User: The target is an HTH arsR-type domain-containing protein.

Target sequence: MRIRRDKGVSEELQGLNTELIATVSDALAHPVRLALFRYIMHCNKEMQPVCTKDLVQVFDYAQATISQHMKRLVRSGLVEVRRVEKFSYFYANLGVLARYIDATRKFSVL

Starting binder sequence: GSSSSAGRFLLEELKQMLSSMEKFIKENGSKKTYDRLMRRLDNLKDGLDEYSKFFGDVDDLFERWDSLIKKVEKLKQ

The two are predicted to dock like this:
């Protein structure tokens, strides 16, 4: 990385939560992943369990495609996976979302 | 502040999730739904905690959350 590594620059980058912004922004930088995340939030609000099979039925994409998108959302922290009996269910991580929104807001005031 | 539109979106989502949980617990709260309800309440609490740090008071939402956690805890007993 060509960014200066002195204390001042590092502290400023940490203050912006650069890692969080980059990771979550990358996860949402695809129309399908944004739609999947919104649908998961909707299901969570309605107390409807949602797993990969449910998403495949709703979005009419191959299961491998949905799985790859979901891996990116989960890796970012925006989506948590919880195992209940034999199924794995998806939940939007509202804490991460709140931190992301706050971090991007502060980014504009540098 | 002036970034309140993004914060207002998240606040509305938190309010809707609380309302949905209040209805669901009243209509479907049971020992069988206990684990799912606790997980959703924990996630909602994280959202409320982070929101209040960054965007402002949600004391009324915390009070509603506290009421719900008490109801759900009784389902285990």
């Amino acid at each position: 990385m060509r960014i200066r590594r002195d204390k001042g620059v590092s502290e400023e980058l940490q203050g912006l939560n650069t890692e969080l912004i980059a990771t979550v922004s990358d996860a949402l930088a695809h129309p399908v992943r944004l739609a999947l995340f919104r649908y998961i939030m909707h299901c969570n609000k309605e107390m409807q369990p949602v797993c990969t099979k449910d998403l495949v039925q709703v979005f009419d994409y191959a299961q491998a495609t949905i799985s790859q998108h979901m891996k990116r959302l989960v890796r970012s922290g925006l989506v948590e996976v919880r195992r209940v009996e034999k199924f794995s269910y998806f939940y939007a991580n509202l804490g991460v979302l709140a931190r992301y929104i706050d971090a991007t807001r502060k980014f504009s005031v540098l | 502040g002036s970034s309140s539109s993004a914060g207002r979106f998240l606040l509305e989502e938190l309010k809707q999730m609380l309302s949905s949980m209040e209805k669901f617990i009243k209509e479907n709260g049971s020992k069988k739904t206990y684990d799912r309800l606790m997980r959703r309440l924990d996630n909602l609490k994280d959202g409320l905690d982070e929101y209040s740090k960054f965007f402002g008071d949600v004391d009324d939402l915390f009070e509603r959350w506290d009421s719900l956690i008490k109801k759900v805890e009784k389902l285990k007993q």

Advisor: Every structure and binding outcome described here is a computed prediction, not a measurement.

User: What does R to P at position 40 of the binder do?

Advisor: Predicted binding is essentially unchanged, so the starting design remains the parent sequence. In the binder's second helix, R40 lies against target N44, M47 and Y91. Proline keeps the last two, and binder R39 also reaches Y91. Proline often disrupts helices, but no net cost shows here.

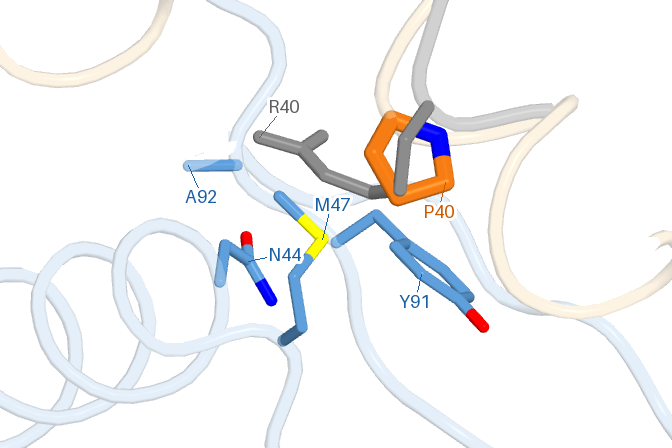
R to P at position 40, with the old side chain gray, the new one orange, and target N44, M47, Y91 and A92 blue. The close-ups each come from a single predicted structure, whose polar contacts are dashed; the text goes by what most predictions agree on, which may be fewer bonds.

User: What about E to I at position 50?

Advisor: Computed binding goes down, and the mutation is dropped. Binder E50, in the second helix, rests against target G95 and R99. The candidate cannot be placed reliably on the target, so its contacts are unknown. A polar side chain may suit the surroundings of R99 better than a branched hydrocarbon.

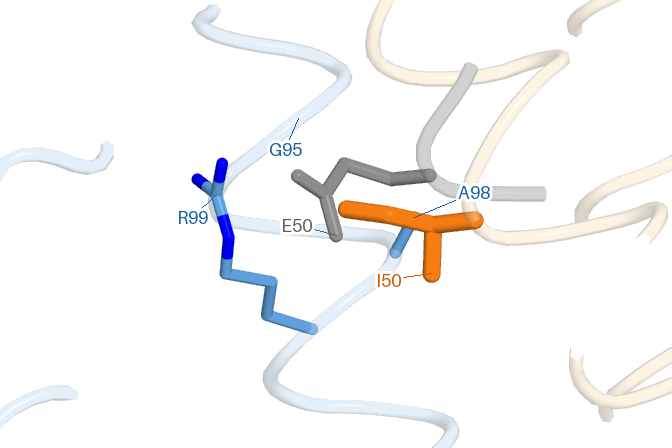
E to I at position 50, near target G95, A98 and R99.

User: And R to S at position 40?

Advisor: This candidate is predicted to bind about as well as the parent sequence, which stays. The short serine keeps target M47 but gives up N44 and Y91, while binder R36 meets target P49. The arginine's long reach appears dispensable.

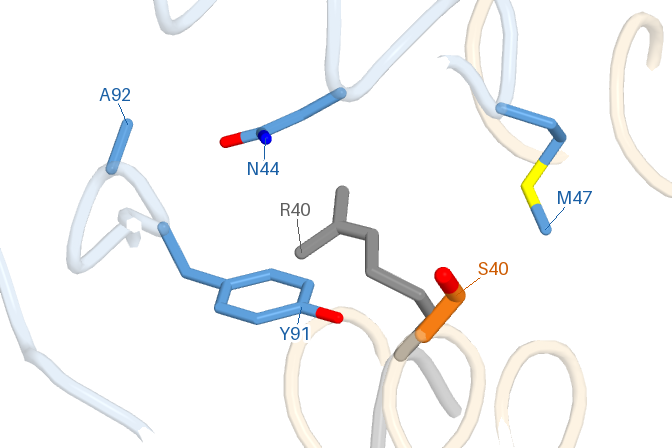
R to S at position 40, with target N44, M47, Y91 and A92.

User: How does M to Q at position 17 fare?

Advisor: It is predicted to bind worse and is not kept. From the binder's first helix, M17 touches target K45 and L94. The candidate's placement is too uncertain to read contacts from. Glutamine is similar in length but polar, so the likely loss is a nonpolar partner for the leucine and the lysine's hydrocarbon stem.

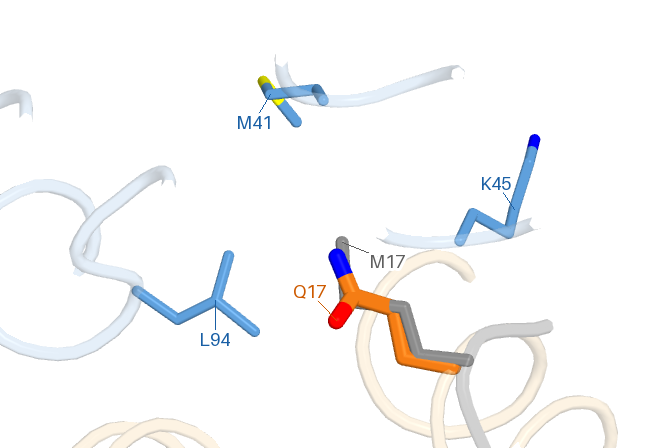
M to Q at position 17, beside target M41, K45 and L94.

User: What happens with F to R at position 54?

Advisor: Computed binding goes up, and this candidate becomes the parent sequence. In the binder's second helix, F54 sits against target R99 and D102, with a backbone hydrogen bond to R105. Arginine preserves these and adds a salt bridge to D102. That charge pairing probably explains the gain, despite losses elsewhere: binder E13 leaves target M41, and binder N43 loses its hydrogen bond to the target's A92 backbone. Binder F55 also trades target R105 for A98.

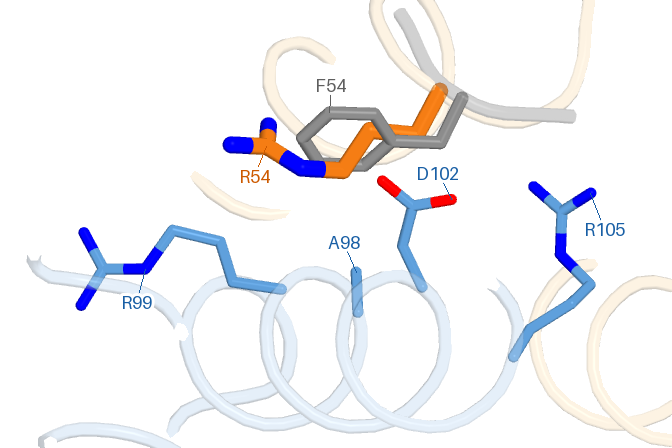
F to R at position 54, with target A98, R99, D102 and R105.

User: What does Q to E at position 16 do?

Advisor: Predicted binding stays about level, so Q16 is retained. This residue in the binder's first helix hydrogen bonds to target K45, and glutamate makes that a salt bridge. Binder F9 and E13 also pick up target M41. Water competes well for charged groups, which may be why the new pair offers no clear advantage.

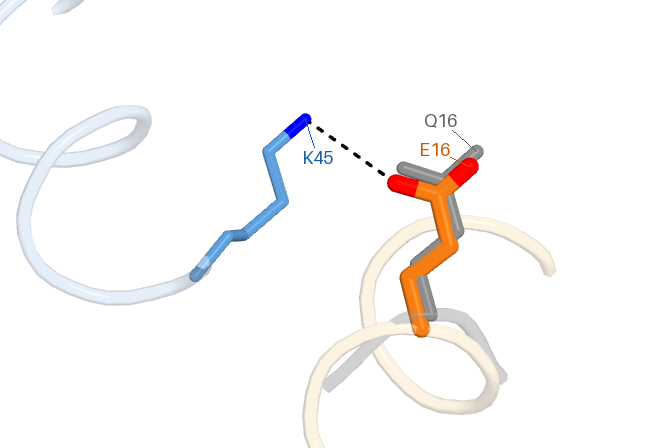
Q to E at position 16, next to target K45.

User: And V to I at position 58?

Advisor: There is little change in computed binding, and the parent sequence stands. Neither side chain makes a consistent contact with the target from this binder loop. Binder F55 regains target R105, to no evident benefit.

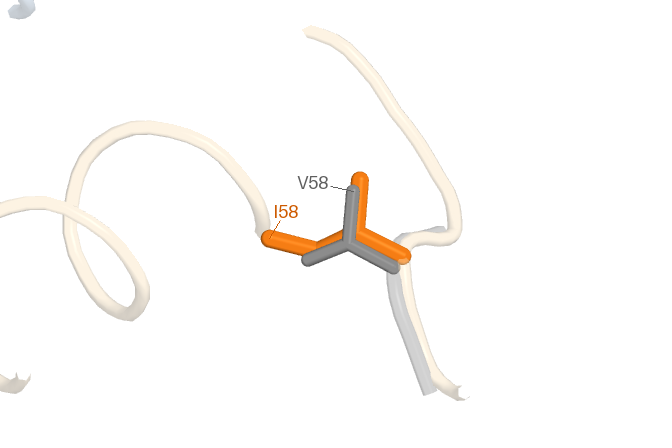
V to I at position 58, with no target residue near enough to draw.

User: What about F to Y at position 55?

Advisor: Predicted binding is reduced, so F55 stays. From the binder's second helix, its ring lies against target A98, I101 and D102, whereas tyrosine only grazes I101 and D102. The added hydroxyl may keep the ring from settling on this partly nonpolar patch. Binder E13 regains target M41, and binder N43 gains hydrogen bonds to the target backbone at A92 and L94, but these do not compensate.

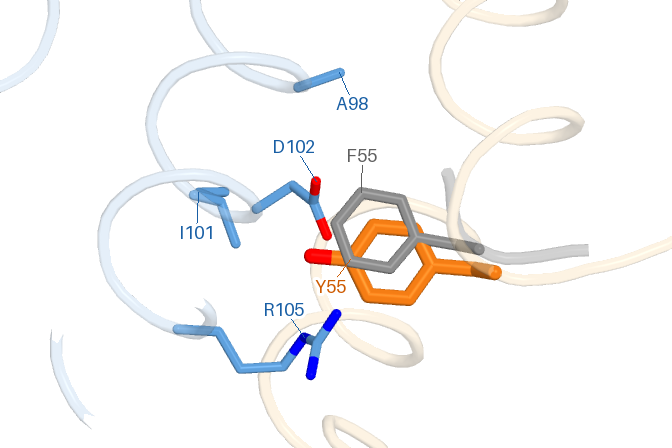
F to Y at position 55, with target A98, I101, D102 and R105.

User: How does L to W at position 10 turn out?

Advisor: Computed binding goes down sharply, and the candidate is set aside. Binder L10, in the first helix, nestles against target A98. With tryptophan, no dependable bound arrangement emerges. One plausible reading is that the large ring cannot fit where the binder comes close to this small alanine.

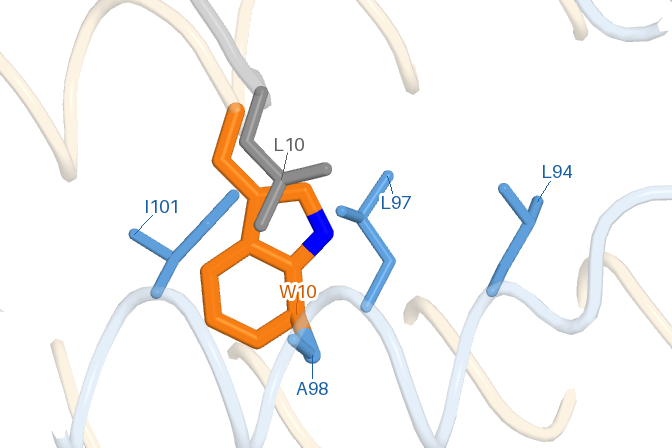
L to W at position 10, near target L94, L97, A98 and I101.

User: What comes of E to Q at position 50?

Advisor: It leaves predicted binding about the same, and the parent sequence keeps E50. Glutamine touches target G95 and R99 just as glutamate does. Taken with the isoleucine result, this suggests that a flexible polar side chain matters more here than a negative charge.

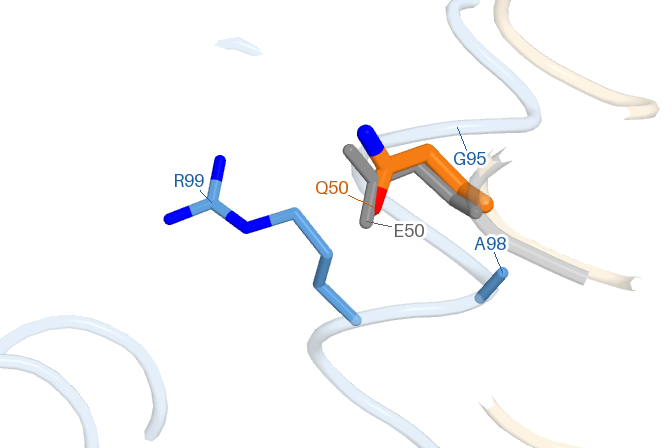
E to Q at position 50, beside target G95, A98 and R99.

User: And R to H at position 39?

Advisor: The candidate is predicted to bind better and becomes the parent sequence, carrying H39 along with R54. In the binder's second helix, R39 puts a positive charge close to target R82. Histidine, shorter and mostly neutral, instead rests against target R82 and Y91, while binder F55 recovers target R105. Relief of charge repulsion and a closer fit probably both contribute.

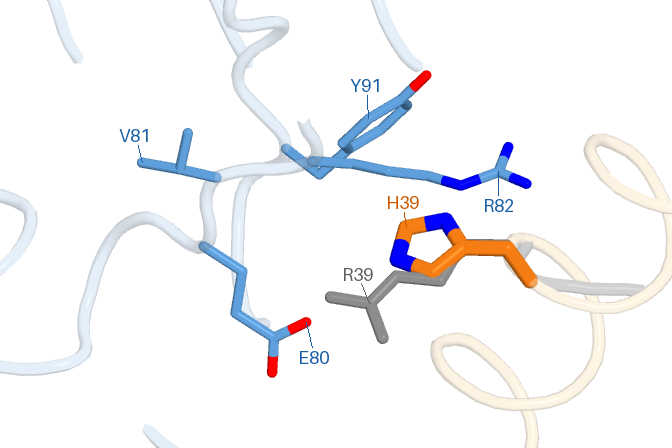
R to H at position 39, with target E80, V81, R82 and Y91.

User: What does N to Y at position 43 do?

Advisor: Predicted binding is greatly reduced, so N43 stays. In the parent sequence, this residue of the binder's second helix hydrogen bonds to target E80. Tyrosine instead touches target N44, R82, Y91 and L94 and hydrogen bonds to the A92 backbone. Elsewhere, binder F9 reaches target M41 and binder D46 forms a salt bridge with target R82, but binder L14, R40 and E50 lose target L94, N44 and R99, respectively. The bulky ring may gain its own contacts by displacing other parts of the interface.

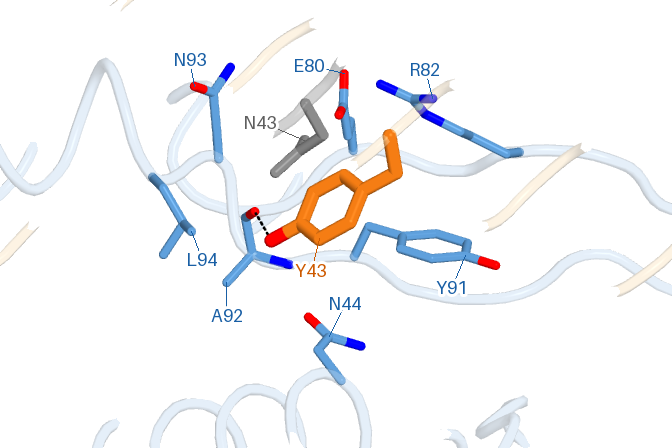
N to Y at position 43, among target N44, E80, R82, Y91, A92 and L94.

User: What about F to Y at position 55, now with H39 in the binder?

Advisor: Computed binding goes down here too, and the mutation is discarded. Phenylalanine contacts target A98, I101, D102 and R105, while tyrosine keeps only D102. Binder N43 again gains hydrogen bonds to the target backbone, and binder L10 reaches target I101, but binder L14 and Q16 draw away from target L94 and K45, respectively. The hydroxyl seems unwelcome in both backgrounds.

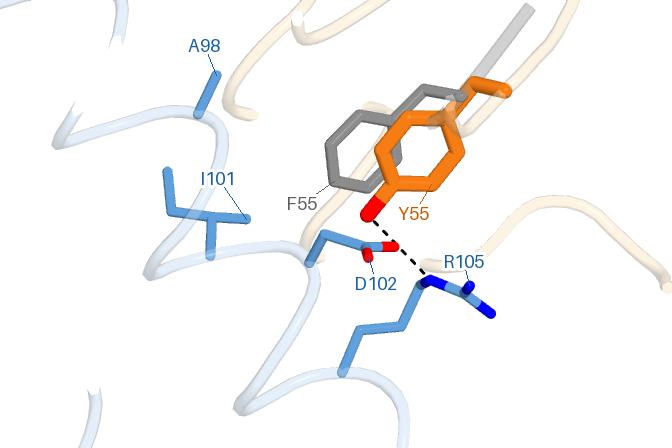
F to Y at position 55, near target A98, I101, D102 and R105.

User: How does E to M at position 13 fare?

Advisor: Predicted binding is improved, and M13 joins H39 and R54 in the parent sequence. In the binder's first helix, E13 forms a salt bridge with target K45. Methionine gives that up and lies against target L94 and L97. Binder N43 now also touches target L94 and hydrogen bonds to the backbone of A92 and L94, although binder L14, Q16 and R40 lose interactions with target L94, K45 and M47, respectively. A nonpolar side chain seems to suit this largely hydrophobic neighborhood better than a charge.

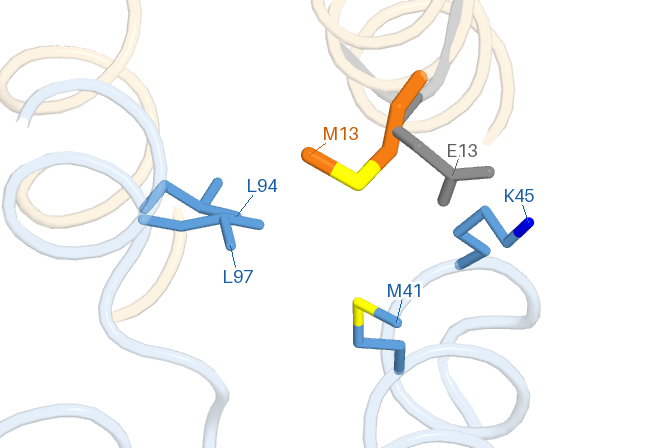
E to M at position 13, with target M41, K45, L94 and L97.

User: And M to L at position 13?

Advisor: Computed binding holds roughly steady, so M13 remains. Leucine touches target K45 rather than L94 and L97. Binder Q16 regains its hydrogen bond to that lysine, and binder R36 reaches target P49 and the M47 backbone. Nonpolar character at position 13 may therefore count for more than methionine's particular contacts, or the other gains may offset their loss.

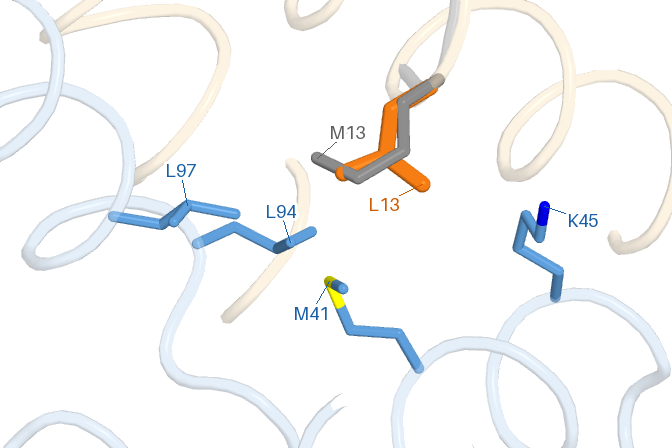
M to L at position 13, beside target M41, K45, L94 and L97.

User: What happens with S to N at position 20?

Advisor: The candidate is predicted to bind about equally well and is not carried forward. From the binder's first helix, serine and asparagine both hydrogen bond to the target backbone at K45, which plausibly explains the tie. Binder R40 regains target M47, while binder H39 loses a hydrogen bond to target E80.

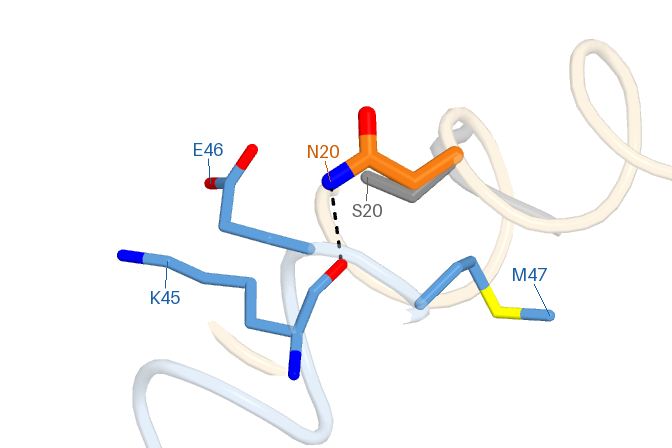
S to N at position 20, with target K45, E46 and M47.

User: What does R to F at position 54 do?

Advisor: It is predicted to bind far worse, so R54 is kept. Phenylalanine still touches target R99 and D102 and makes a backbone hydrogen bond to R105, but the salt bridge to D102 disappears. New contacts from binder D35 to target R82 and binder R40 to target M47 do not make up for it. The reversal suggests that the salt bridge outweighs any repulsion between the arginine and target R99, though the contacts do not explain why this loss exceeds the earlier gain.

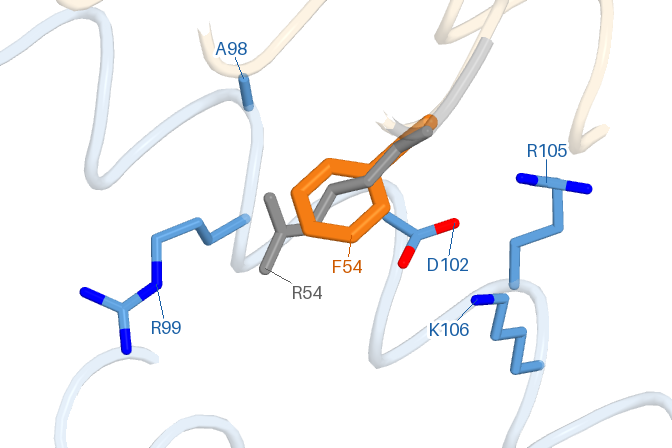
R to F at position 54, near target R99, D102 and R105.

User: What about Q to E at position 16 in the current parent sequence?

Advisor: Once again predicted binding is about unchanged, and Q16 stays. Here glutamine only brushes target K45, whereas glutamate forms a salt bridge with it. Binder R36 also reaches target P49 and the M47 backbone. Even without binder E13 sharing the lysine, this charge pair seems to add little.

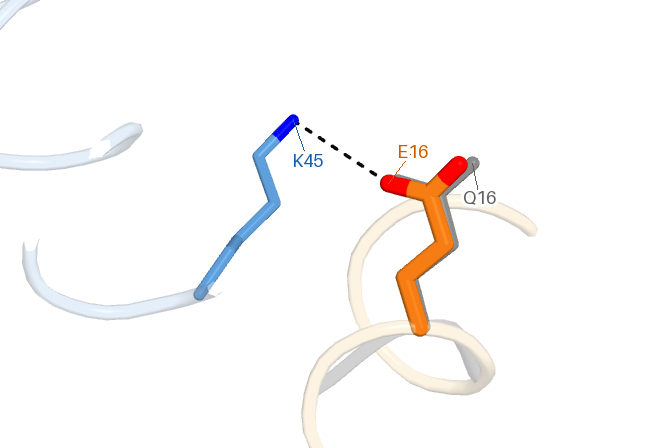
Q to E at position 16, shown with target K45.

User: And F to V at position 55?

Advisor: Computed binding goes down, and the parent sequence keeps F55. Its ring lies against target I101, D102 and R105, while valine makes only glancing contact with A98, D102 and R105. Elsewhere, binder M13 shifts from target L97 to M41, binder L10 takes up target L97, and binder Q16 hydrogen bonds to target K45. Valine is nonpolar but probably too short to cover the ring's patch.

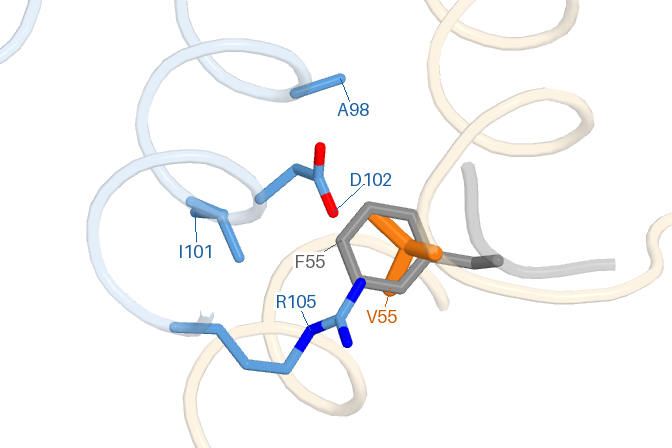
F to V at position 55, with target A98, I101, D102 and R105.

User: Which design comes out best overall?

Advisor: It combines E to M at position 13, R to H at position 39 and F to R at position 54. It is predicted to bind far better than the starting design, and its interface is modelled with confidence.

Final binder sequence: GSSSSAGRFLLEMLKQMLSSMEKFIKENGSKKTYDRLMHRLDNLKDGLDEYSKRFGDVDDLFERWDSLIKKVEKLKQ

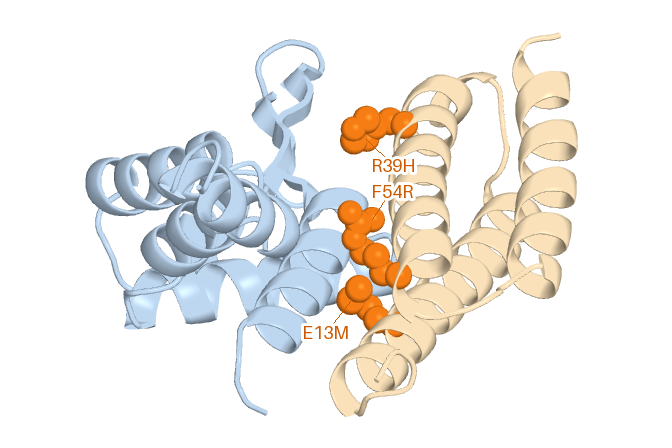
The whole final complex, with the target pale blue, the binder pale orange and the side chains that differ from the start as orange spheres.

User: What does this target want from a binder?

Advisor: The predictions favor a nonpolar face on the binder's first helix: L10 against target A98 and I101, M13 against target L94 and L97, and M17 against target K45 and L94. Leucine serves about as well at position 13. Binder M21 and F24 cover target M47, though no mutation tests them.

On the binder's second helix, they favor arginine at 54 to pair with target D102, and phenylalanine at 55 to cover target I101, D102 and R105. Histidine at 39 fits beside target E80, R82 and Y91, a compact asparagine at 43 hydrogen bonds to the target backbone at A92 and L94, and glutamate or glutamine at 50 suits target G95 and R99. The mutations at binder positions 16, 20, 40 and 58 make little predicted difference.

The predictions argue against bulky rings at binder positions 10 and 43, glutamate at 13, glutamine at 17, isoleucine at 50, tyrosine or valine at 55, and a positive charge at 39 facing target R82. An added salt bridge or a wider set of contacts does not by itself raise computed binding, so each side chain is best judged by how it suits its own patch of the target.